Side-chain changes in a nanobody against a YchJ-like protein

The starting design is a 124-residue nanobody, modelled against the helices and strands of a YchJ-like middle NTF2-like domain-containing protein from Simiduia. All structures and outcomes here come from computation, not from measurement.

Target sequence: MLVESCPCCSGKSYAACCGPIHAGGAAASPETLMRSRFAAHALGLFDYILASWSDEARPAVDQAGLRDWLAAAQFGHLRVIAAQDDWVEFECWYKQNDQLEQLHDRSYFVHEHGHWRYHRSEAPRSKPSVPGRNDPCPCGSGKKHKKCCG

Starting nanobody: QLQLVESGGGLVQAGGSLRLSCTASGRTSAMGWFRQGPGKEREFVASIILLFGDTYYADSVKGRFTISRDNAKNTLYLQMNSLKSEDTAVYYCAKLPYYGGYSGVYRPSAYTVWGKGTRVTVSS

Predicted structure:
Amino acid sequence: MLVESCPCCSGKSYAACCGPIHAGGAAASPETLMRSRFAAHALGLFDYILASWSDEARPAVDQAGLRDWLAAAQFGHLRVIAAQDDWVEFECWYKQNDQLEQLHDRSYFVHEHGHWRYHRSEAPRSKPSVPGRNDPCPCGSGKKHKKCCG
Amino acid sequence: QLQLVESGGGLVQAGGSLRLSCTASGRTSAMGWFRQGPGKEREFVASIILLFGDTYYADSVKGRFTISRDNAKNTLYLQMNSLKSEDTAVYYCAKLPYYGGYSGVYRPSAYTVWGKGTRVTVSS
């Protein structure tokens, strides 16, 4: 197999999904931007992540904390729950200190200079999912959850 | 390397008030307070998303505790009013890794930097 699946969990290859956006292309929607940001976390693309914040929010970003997180965390599965005009509600999982963590969020986006940018988040409206024992582990190992992080 | 130092713990009568402080040695993006009572697991008390000022509280402390910050001093506060004997615990401040998401504010395992704690004893 020569096609690498996109870390954003879209089901597409990286080259057909987040790759062009990471290379400078504009995301077509908040969902596409959010997926590109998750893939960038999984790939450790610090400069892309920082640049993808809105102009207003970027100066307050904890850059040292971001570097530490990218170095320490292993990002796994992403699920988009809902997406509309300027927001996306999603959940994703990452492994940190040998523990499976879930990030569940409603993120808001703004359109600036021809590009969607991440602006802020708030509490999600949906309930977080709980991985089933026999489901593939959301850490991305390919093992059943029970035999990996469960 | 970021360090977190709590202070302000002590002995207080039930019904009284106490303010805890947590001084950070550098920039932080999301912070929380946790506590561990005798024989109990460490539990969530309160958190703040410093970028936006959003705050979250455990049900057991809502209306009695207030989390706040002083950006000029890199200091996080927990104002504790109407204290009860059940509030007796070691209180810890902690930092989430770079702002990640709201579901992580409740879980100790999501926090990556911890203070050493400050003891609060509420006498009846």

Numbering is sequential along each chain, not by an antibody scheme. The binder's Tyr98 nestles among target Trp53, Val61, Gly65, Leu66 and Trp69, while its Tyr102 lies along target Ser121 to Ala123. Binder Asp54, Lys95 and Arg107 form salt bridges with target Arg120, Asp62 and Glu101, respectively. Each variant is made from, and compared with, the best design so far, called the parent sequence.

Problem. Does the Pro97Asn + Gly100Leu + Gly104Gln + Arg107Tyr variant enhance predicted binding to the target?

Solution. Yes, it enhances predicted binding and becomes the parent sequence. Where glycine hardly reached the target, Leu100 rests against target His41, Trp69, Phe75, Tyr94 and Leu103. Asn97 meets target Gly65 instead of Trp69, and Gln104 makes only glancing contact. Tyr107 keeps a hydrogen bond to the target's Gln102 backbone, but the salt bridges to target Glu101 and Asp62 go. Filling an aromatic patch with leucine plausibly helps, though no change is tested alone.

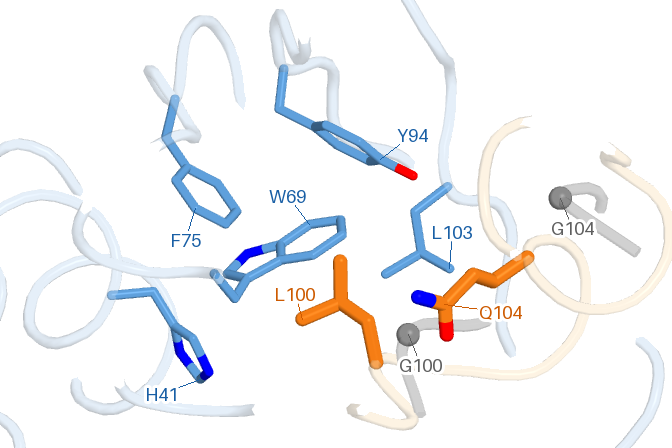
Gly100Leu and Gly104Gln, with old side chains gray and new ones orange, near target His41, Trp69, Tyr94 and Leu103 in blue. Throughout, dashed lines are the polar contacts of just the one model drawn; the description keeps to bonds found in a majority of the models.

Problem. Explain how Ser29Ile changes predicted binding.

Solution. It boosts predicted binding and is carried forward. Serine only brushed target Ala60 and Asp62, whereas isoleucine fits against target Trp53, Ala60 and Val61. A larger, nonpolar side chain probably covers this hydrophobic spot better than a short hydroxyl does.

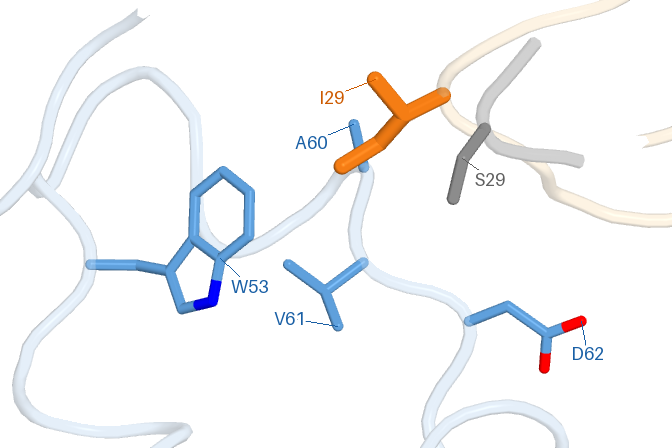
Ser29Ile beside target Trp53, Ala60, Val61 and Asp62.

Problem. Imagine a binder that differs from the parent sequence only by Arg27Tyr + Tyr99Gln. How would its predicted affinity compare?

Solution. Its predicted affinity is much lower, so the parent stays. Tyr27 lacks arginine's hydrogen bond to the target's Pro59 backbone. Residue 99 leaves target Ser121 for Arg37, Asp62, Leu66 and Trp69, while binder Tyr98 loses its hydrogen bond to target Trp53. The loop seems to rearrange unfavorably, but either change could be responsible.

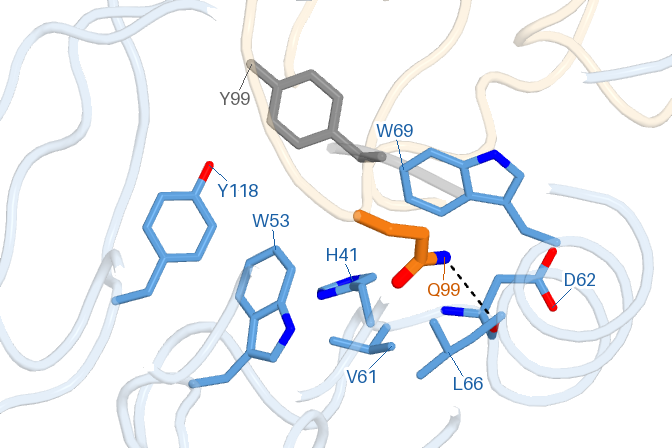
Tyr99Gln with target Trp53, Asp62, Leu66 and Trp69.

Problem. Does the Phe52Pro + Asp54Gly + Tyr99Phe + Ser109Gly variant enhance modelled binding?

Solution. No, it reduces modelled binding and is set aside. The glycines give up the salt bridge to target Arg120 and the hydrogen bond to target Glu101. Pro52 still touches target Arg120 but misses His119, while Phe99 stays on target Ser121. The lost polar links may account for the decline.

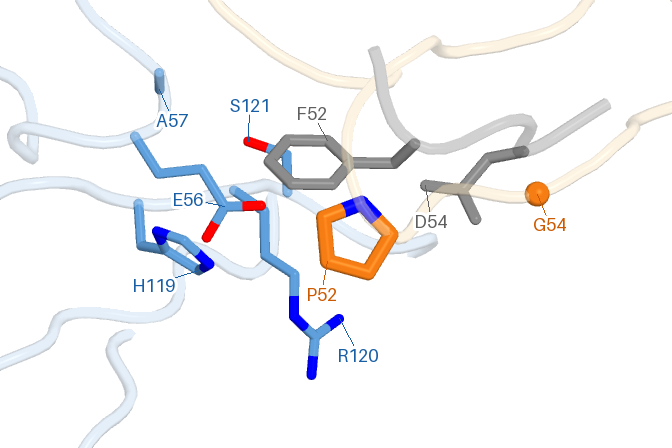
Phe52Pro and Asp54Gly near target His119, Arg120 and Ser121.

Problem. Explain briefly how Leu50Trp + Asn97Pro changes computed binding.

Solution. It boosts computed binding, giving a new parent sequence. Asn97 touched target Gly65; the restored proline also lies against target Asp62, with a hydrogen bond between their backbones. Binder Thr28 gains a similar bond to target Ala60, although Leu100 leaves target Phe75 and Tyr94. Proline may hold the loop in a useful shape. Neither leucine nor tryptophan at 50 makes lasting contact with the target, but an indirect contribution remains possible.

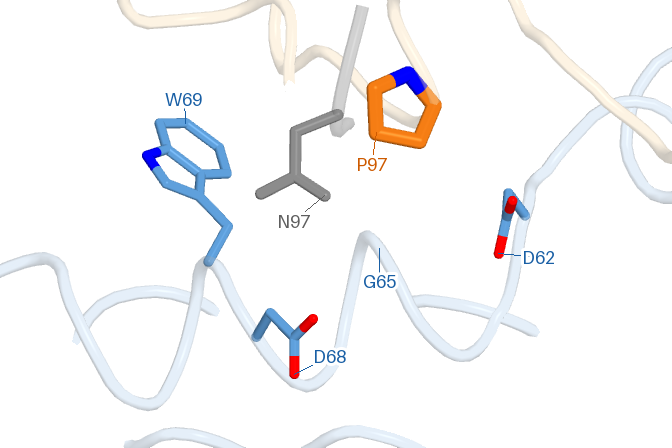
Asn97Pro beside target Asp62, Gly65, Asp68 and Trp69.

Problem. Imagine the parent sequence with only Ser103Gly + Gln104Trp. How would its expected affinity compare?

Solution. Expected affinity is far lower, and the pair is dropped. Gly103 loses serine's hydrogen bond to the target's His104 backbone. Trp104 keeps glutamine's contacts with target Trp69 and Leu103 and adds a hydrogen bond to Tyr94, but binder Tyr98 and Leu100 both come off Trp69. The bulky ring may crowd its neighbors, or the missing serine may matter more.

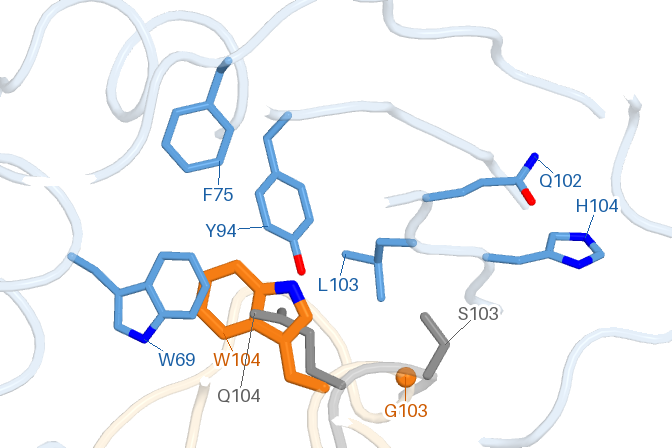
Ser103Gly and Gln104Trp with target Trp69, Tyr94, Leu103 and His104.

Problem. Does the Thr28Val + Ile29Ser variant enhance predicted binding?

Solution. No, it sharply reduces predicted binding and is not kept. Residue 28 loses its backbone bond to target Ala60, and Ser29 merely grazes Ala60 where isoleucine also covered Trp53 and Val61. This agrees with the earlier gain from Ser29Ile alone, though valine's share is unknown.

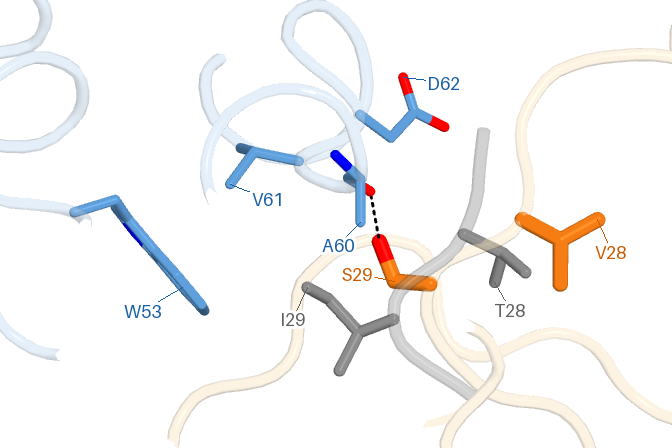
Thr28Val and Ile29Ser near target Trp53, Ala60 and Val61.

Problem. Explain how Phe52Arg changes modelled binding.

Solution. It severely erodes modelled binding, so Phe52 stays. Phenylalanine lay against target His119 and Arg120. Arginine puts a positive charge beside Arg120, and binder Asp54 loses its salt bridge there. Repulsion probably compounds the loss of the ring.

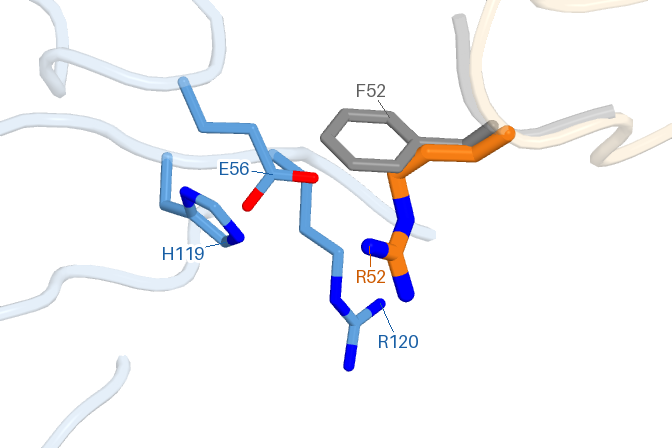
Phe52Arg beside target Glu56, His119 and Arg120.

Problem. Imagine a variant differing only by Tyr98Leu + Leu100Val + Tyr102Pro + Tyr107Arg. How would its predicted affinity compare?

Solution. Predicted affinity is much lower than that of the parent, which is retained. Leu98 keeps target Leu66 and Trp69 but gives up Ile49, Trp53, Val61 and the hydrogen bond to His41. Val100 and Pro102 hold much of their predecessors' packing, and Arg107 regains the salt bridge to target Glu101. Shrinking residue 98 is a likely cost, though it is not isolated.

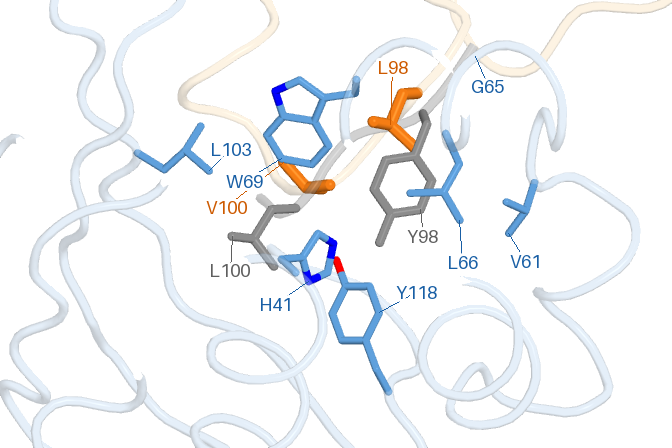
Tyr98Leu and Leu100Val among target His41, Val61, Leu66, Trp69 and Leu103.

Problem. Does the Leu51Ile + Tyr102Phe variant enhance computed binding?

Solution. No, it reduces computed binding, and the parent stands. Ile51 keeps target Ala57 but loses Glu56. Phe102 reproduces tyrosine's contacts with target Asp105 and Glu122 to Pro124. These small differences do not clearly explain the result.

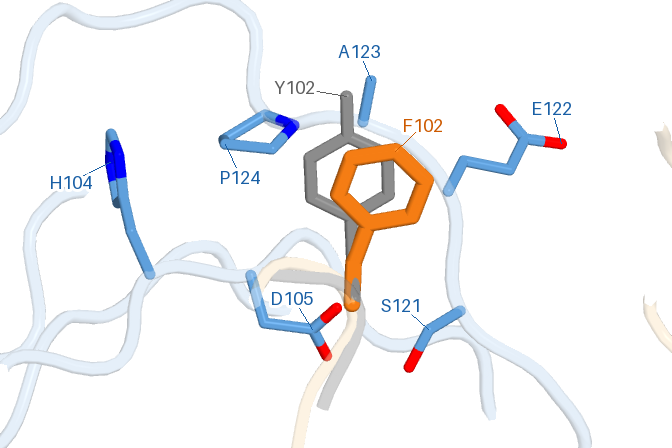
Tyr102Phe beside target Asp105, Glu122, Ala123 and Pro124.

Problem. Explain briefly how Asp54Arg changes predicted binding.

Solution. It erodes predicted binding and is discarded. The salt bridge to target Arg120 gives way to one with Glu122, while hydrogen bonds to target Ala60 and Glu101 disappear elsewhere. The two bridges are apparently not interchangeable, perhaps because the new pairing shifts the binder.

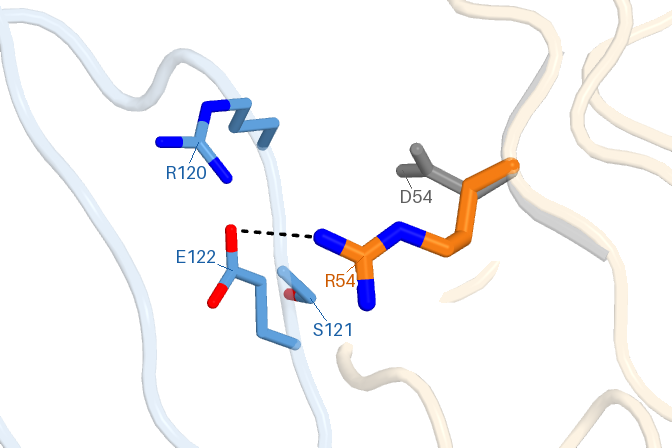
Asp54Arg near target Arg120, Ser121 and Glu122.

Problem. Imagine the parent sequence carrying Arg27Leu + Leu51Met + Ser103Ile + Gln104Tyr. How would its expected affinity compare?

Solution. Expected affinity is far lower, and nothing is carried forward. In the parent, Arg27 meets target Val61 and Asp62, Leu51 meets target Glu56 and Ala57, Ser103 bonds to target His104, and Gln104 touches target Trp69 and Leu103. The variant cannot be placed reliably on the target, so its contacts offer no explanation.

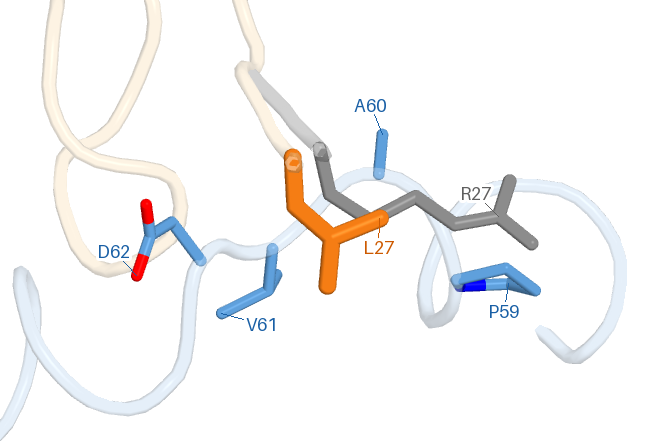
Arg27Leu, with the variant overlaid on the parent's pose, near target Pro59 to Asp62.

Problem. Does the Leu100Arg + Tyr102Gly variant enhance modelled binding?

Solution. No, it greatly reduces modelled binding and is dropped. Its position on the target is too uncertain to read new contacts. Plausibly, a charge is unwelcome where leucine met target Trp69 and Leu103, and glycine cannot replace a ring lying along target Glu122 to Pro124.

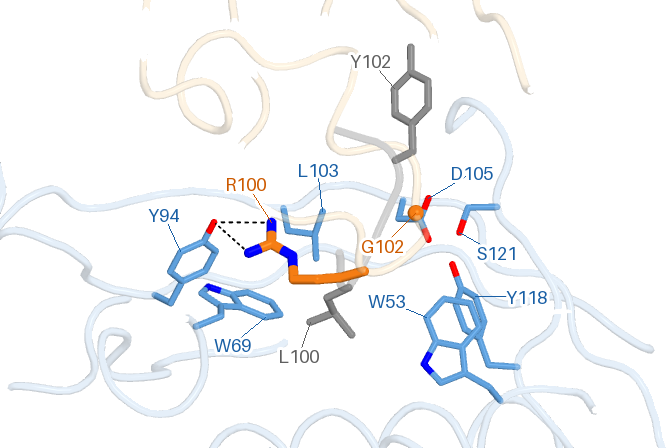
Leu100Arg and Tyr102Gly with target Trp69, Leu103, Asp105 and Ser121.

Problem. Explain how Tyr99Arg changes computed binding.

Solution. It erodes computed binding, so Tyr99 remains. Tyrosine sat against target Trp53 and Tyr118; arginine instead lies on target Trp69 and hydrogen-bonds to Tyr94. Binder Pro97 also loses its hold on target Asp62. As with glutamine here, a flexible polar side chain seems to find new partners at the expense of the loop's fit.

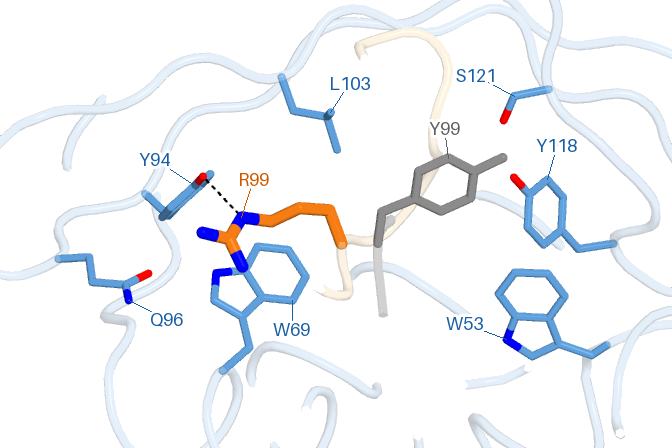
Tyr99Arg among target Trp53, Trp69, Tyr94 and Tyr118.

Problem. Imagine a binder differing from the parent sequence only by Tyr102Arg. How would its predicted affinity compare?

Solution. Predicted affinity is lower, and tyrosine is kept. Arginine forms a salt bridge with target Asp105 and bonds to the Glu122 backbone, but the backbone hydrogen bond to Asp105 and the contact with target Pro124 are lost. The new polar links may not repay the cost of stripping water from a charged group.

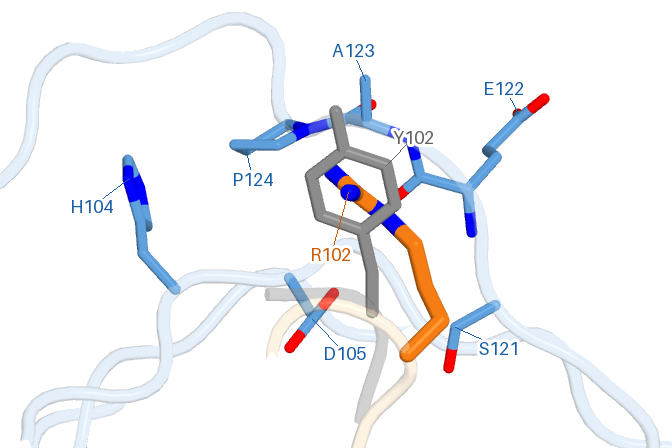
Tyr102Arg beside target Asp105 and Ser121 to Pro124.

Problem. Does the Phe52Asn + Ser109Phe variant enhance predicted binding?

Solution. No, it strongly reduces predicted binding and is set aside. Asn52 loses target His119 and scarcely reaches Arg120, and Phe109 cannot make serine's hydrogen bond to target Glu101. Binder Tyr107 also lets go of the target's Gln102 backbone. Both changes remove contacts, so either or both could be responsible.

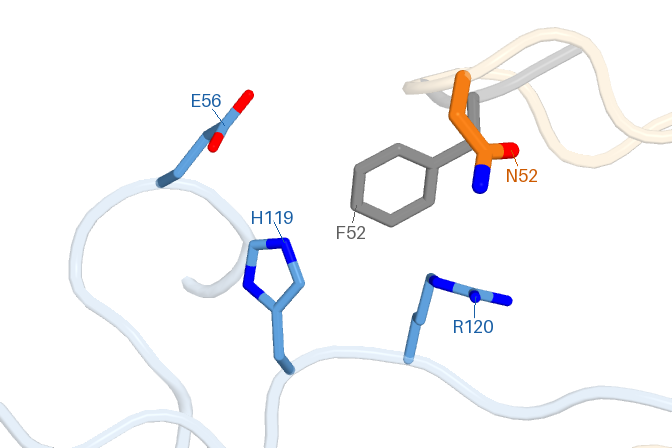
Phe52Asn near target Glu56, His119 and Arg120.

Problem. Explain briefly how Asp54Thr + Ser103Gly changes modelled binding.

Solution. It erodes modelled binding by a wide margin, leaving the parent in place. Thr54 offers target Arg120 a neutral hydrogen bond instead of a salt bridge, and Gly103 again loses the bond to the target's His104 backbone. Both losses probably contribute, in unknown proportions.

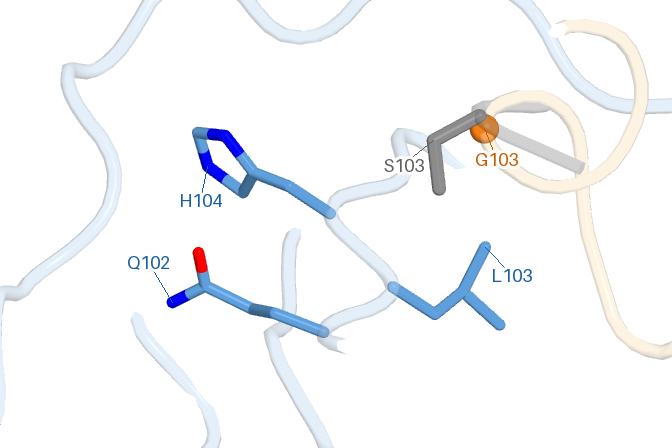
Ser103Gly beside target Gln102, Leu103 and His104.

Problem. Imagine the parent sequence with only Tyr98His + Ser109Lys. How would its expected affinity compare?

Solution. Expected affinity is much lower, and the parent is retained. His98 hydrogen-bonds to target His41 and Trp53 but no longer reaches Ile49 or Val61. Lys109 bonds to target Gln99 instead of Glu101, and binder Tyr107 loses its bond to target Gln102. Like leucine, histidine may underfill the space around position 98, although the lysine could also be costly.

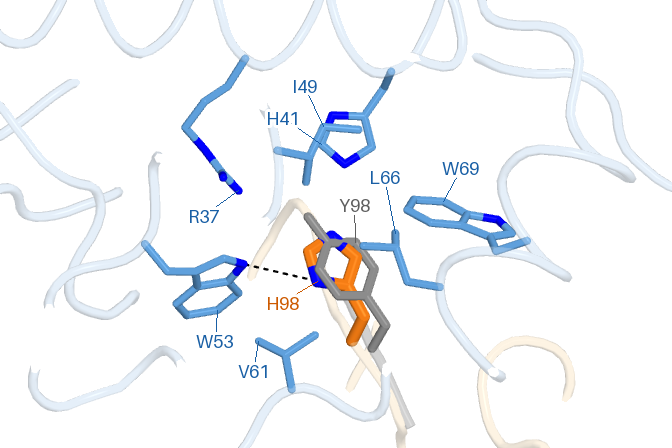
Tyr98His among target His41, Ile49, Trp53, Val61, Leu66 and Trp69.

The best design overall is the starting nanobody with Ser29Ile + Leu50Trp + Gly100Leu + Gly104Gln + Arg107Tyr, position 97 having returned to proline. It is predicted to bind far better than the start, and its interface is modelled with confidence.

Final nanobody: QLQLVESGGGLVQAGGSLRLSCTASGRTIAMGWFRQGPGKEREFVASIIWLFGDTYYADSVKGRFTISRDNAKNTLYLQMNSLKSEDTAVYYCAKLPYYLGYSQVYYPSAYTVWGKGTRVTVSS

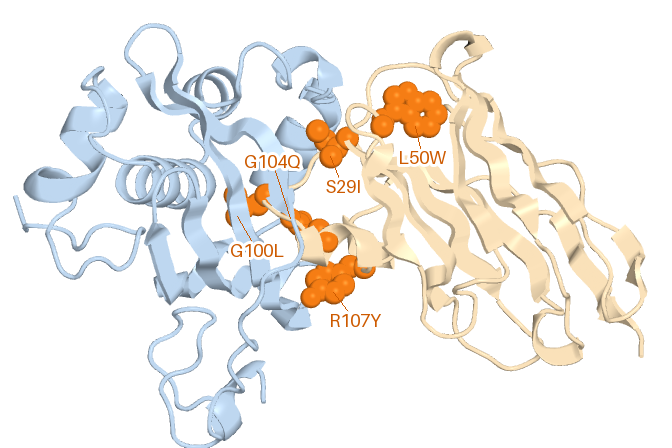
The whole final complex, with the target pale blue, the binder pale orange and side chains that differ from the start as orange spheres.

The predictions favor a binder that covers the hydrophobic surface around target Trp53, Val61, Leu66, Trp69 and Leu103. This suits a nonpolar side chain such as isoleucine at binder position 29, tyrosines at 98 and 99, and leucine at 100, with Thr28 and Pro97 supplying backbone hydrogen bonds. Along target His119 to Pro124, they favor binder Phe52, a negative charge at 54 facing target Arg120, and Tyr102. Single changes support the choices at 29, 52, 54, 99 and 102. The others rest on combined changes, as does the preference for serines at 103 and 109, which bond to target His104 and Glu101.

The predictions disfavor arginine at binder positions 52, 54, 99 and 102, even where it gains a salt bridge. Less directly, they argue against smaller side chains at 98, a charge at 100, removing the hydroxyl at 103 or 109, and bulky rings at 104. On this target, they tend to favor new contacts that leave the binder's aromatic residues well seated.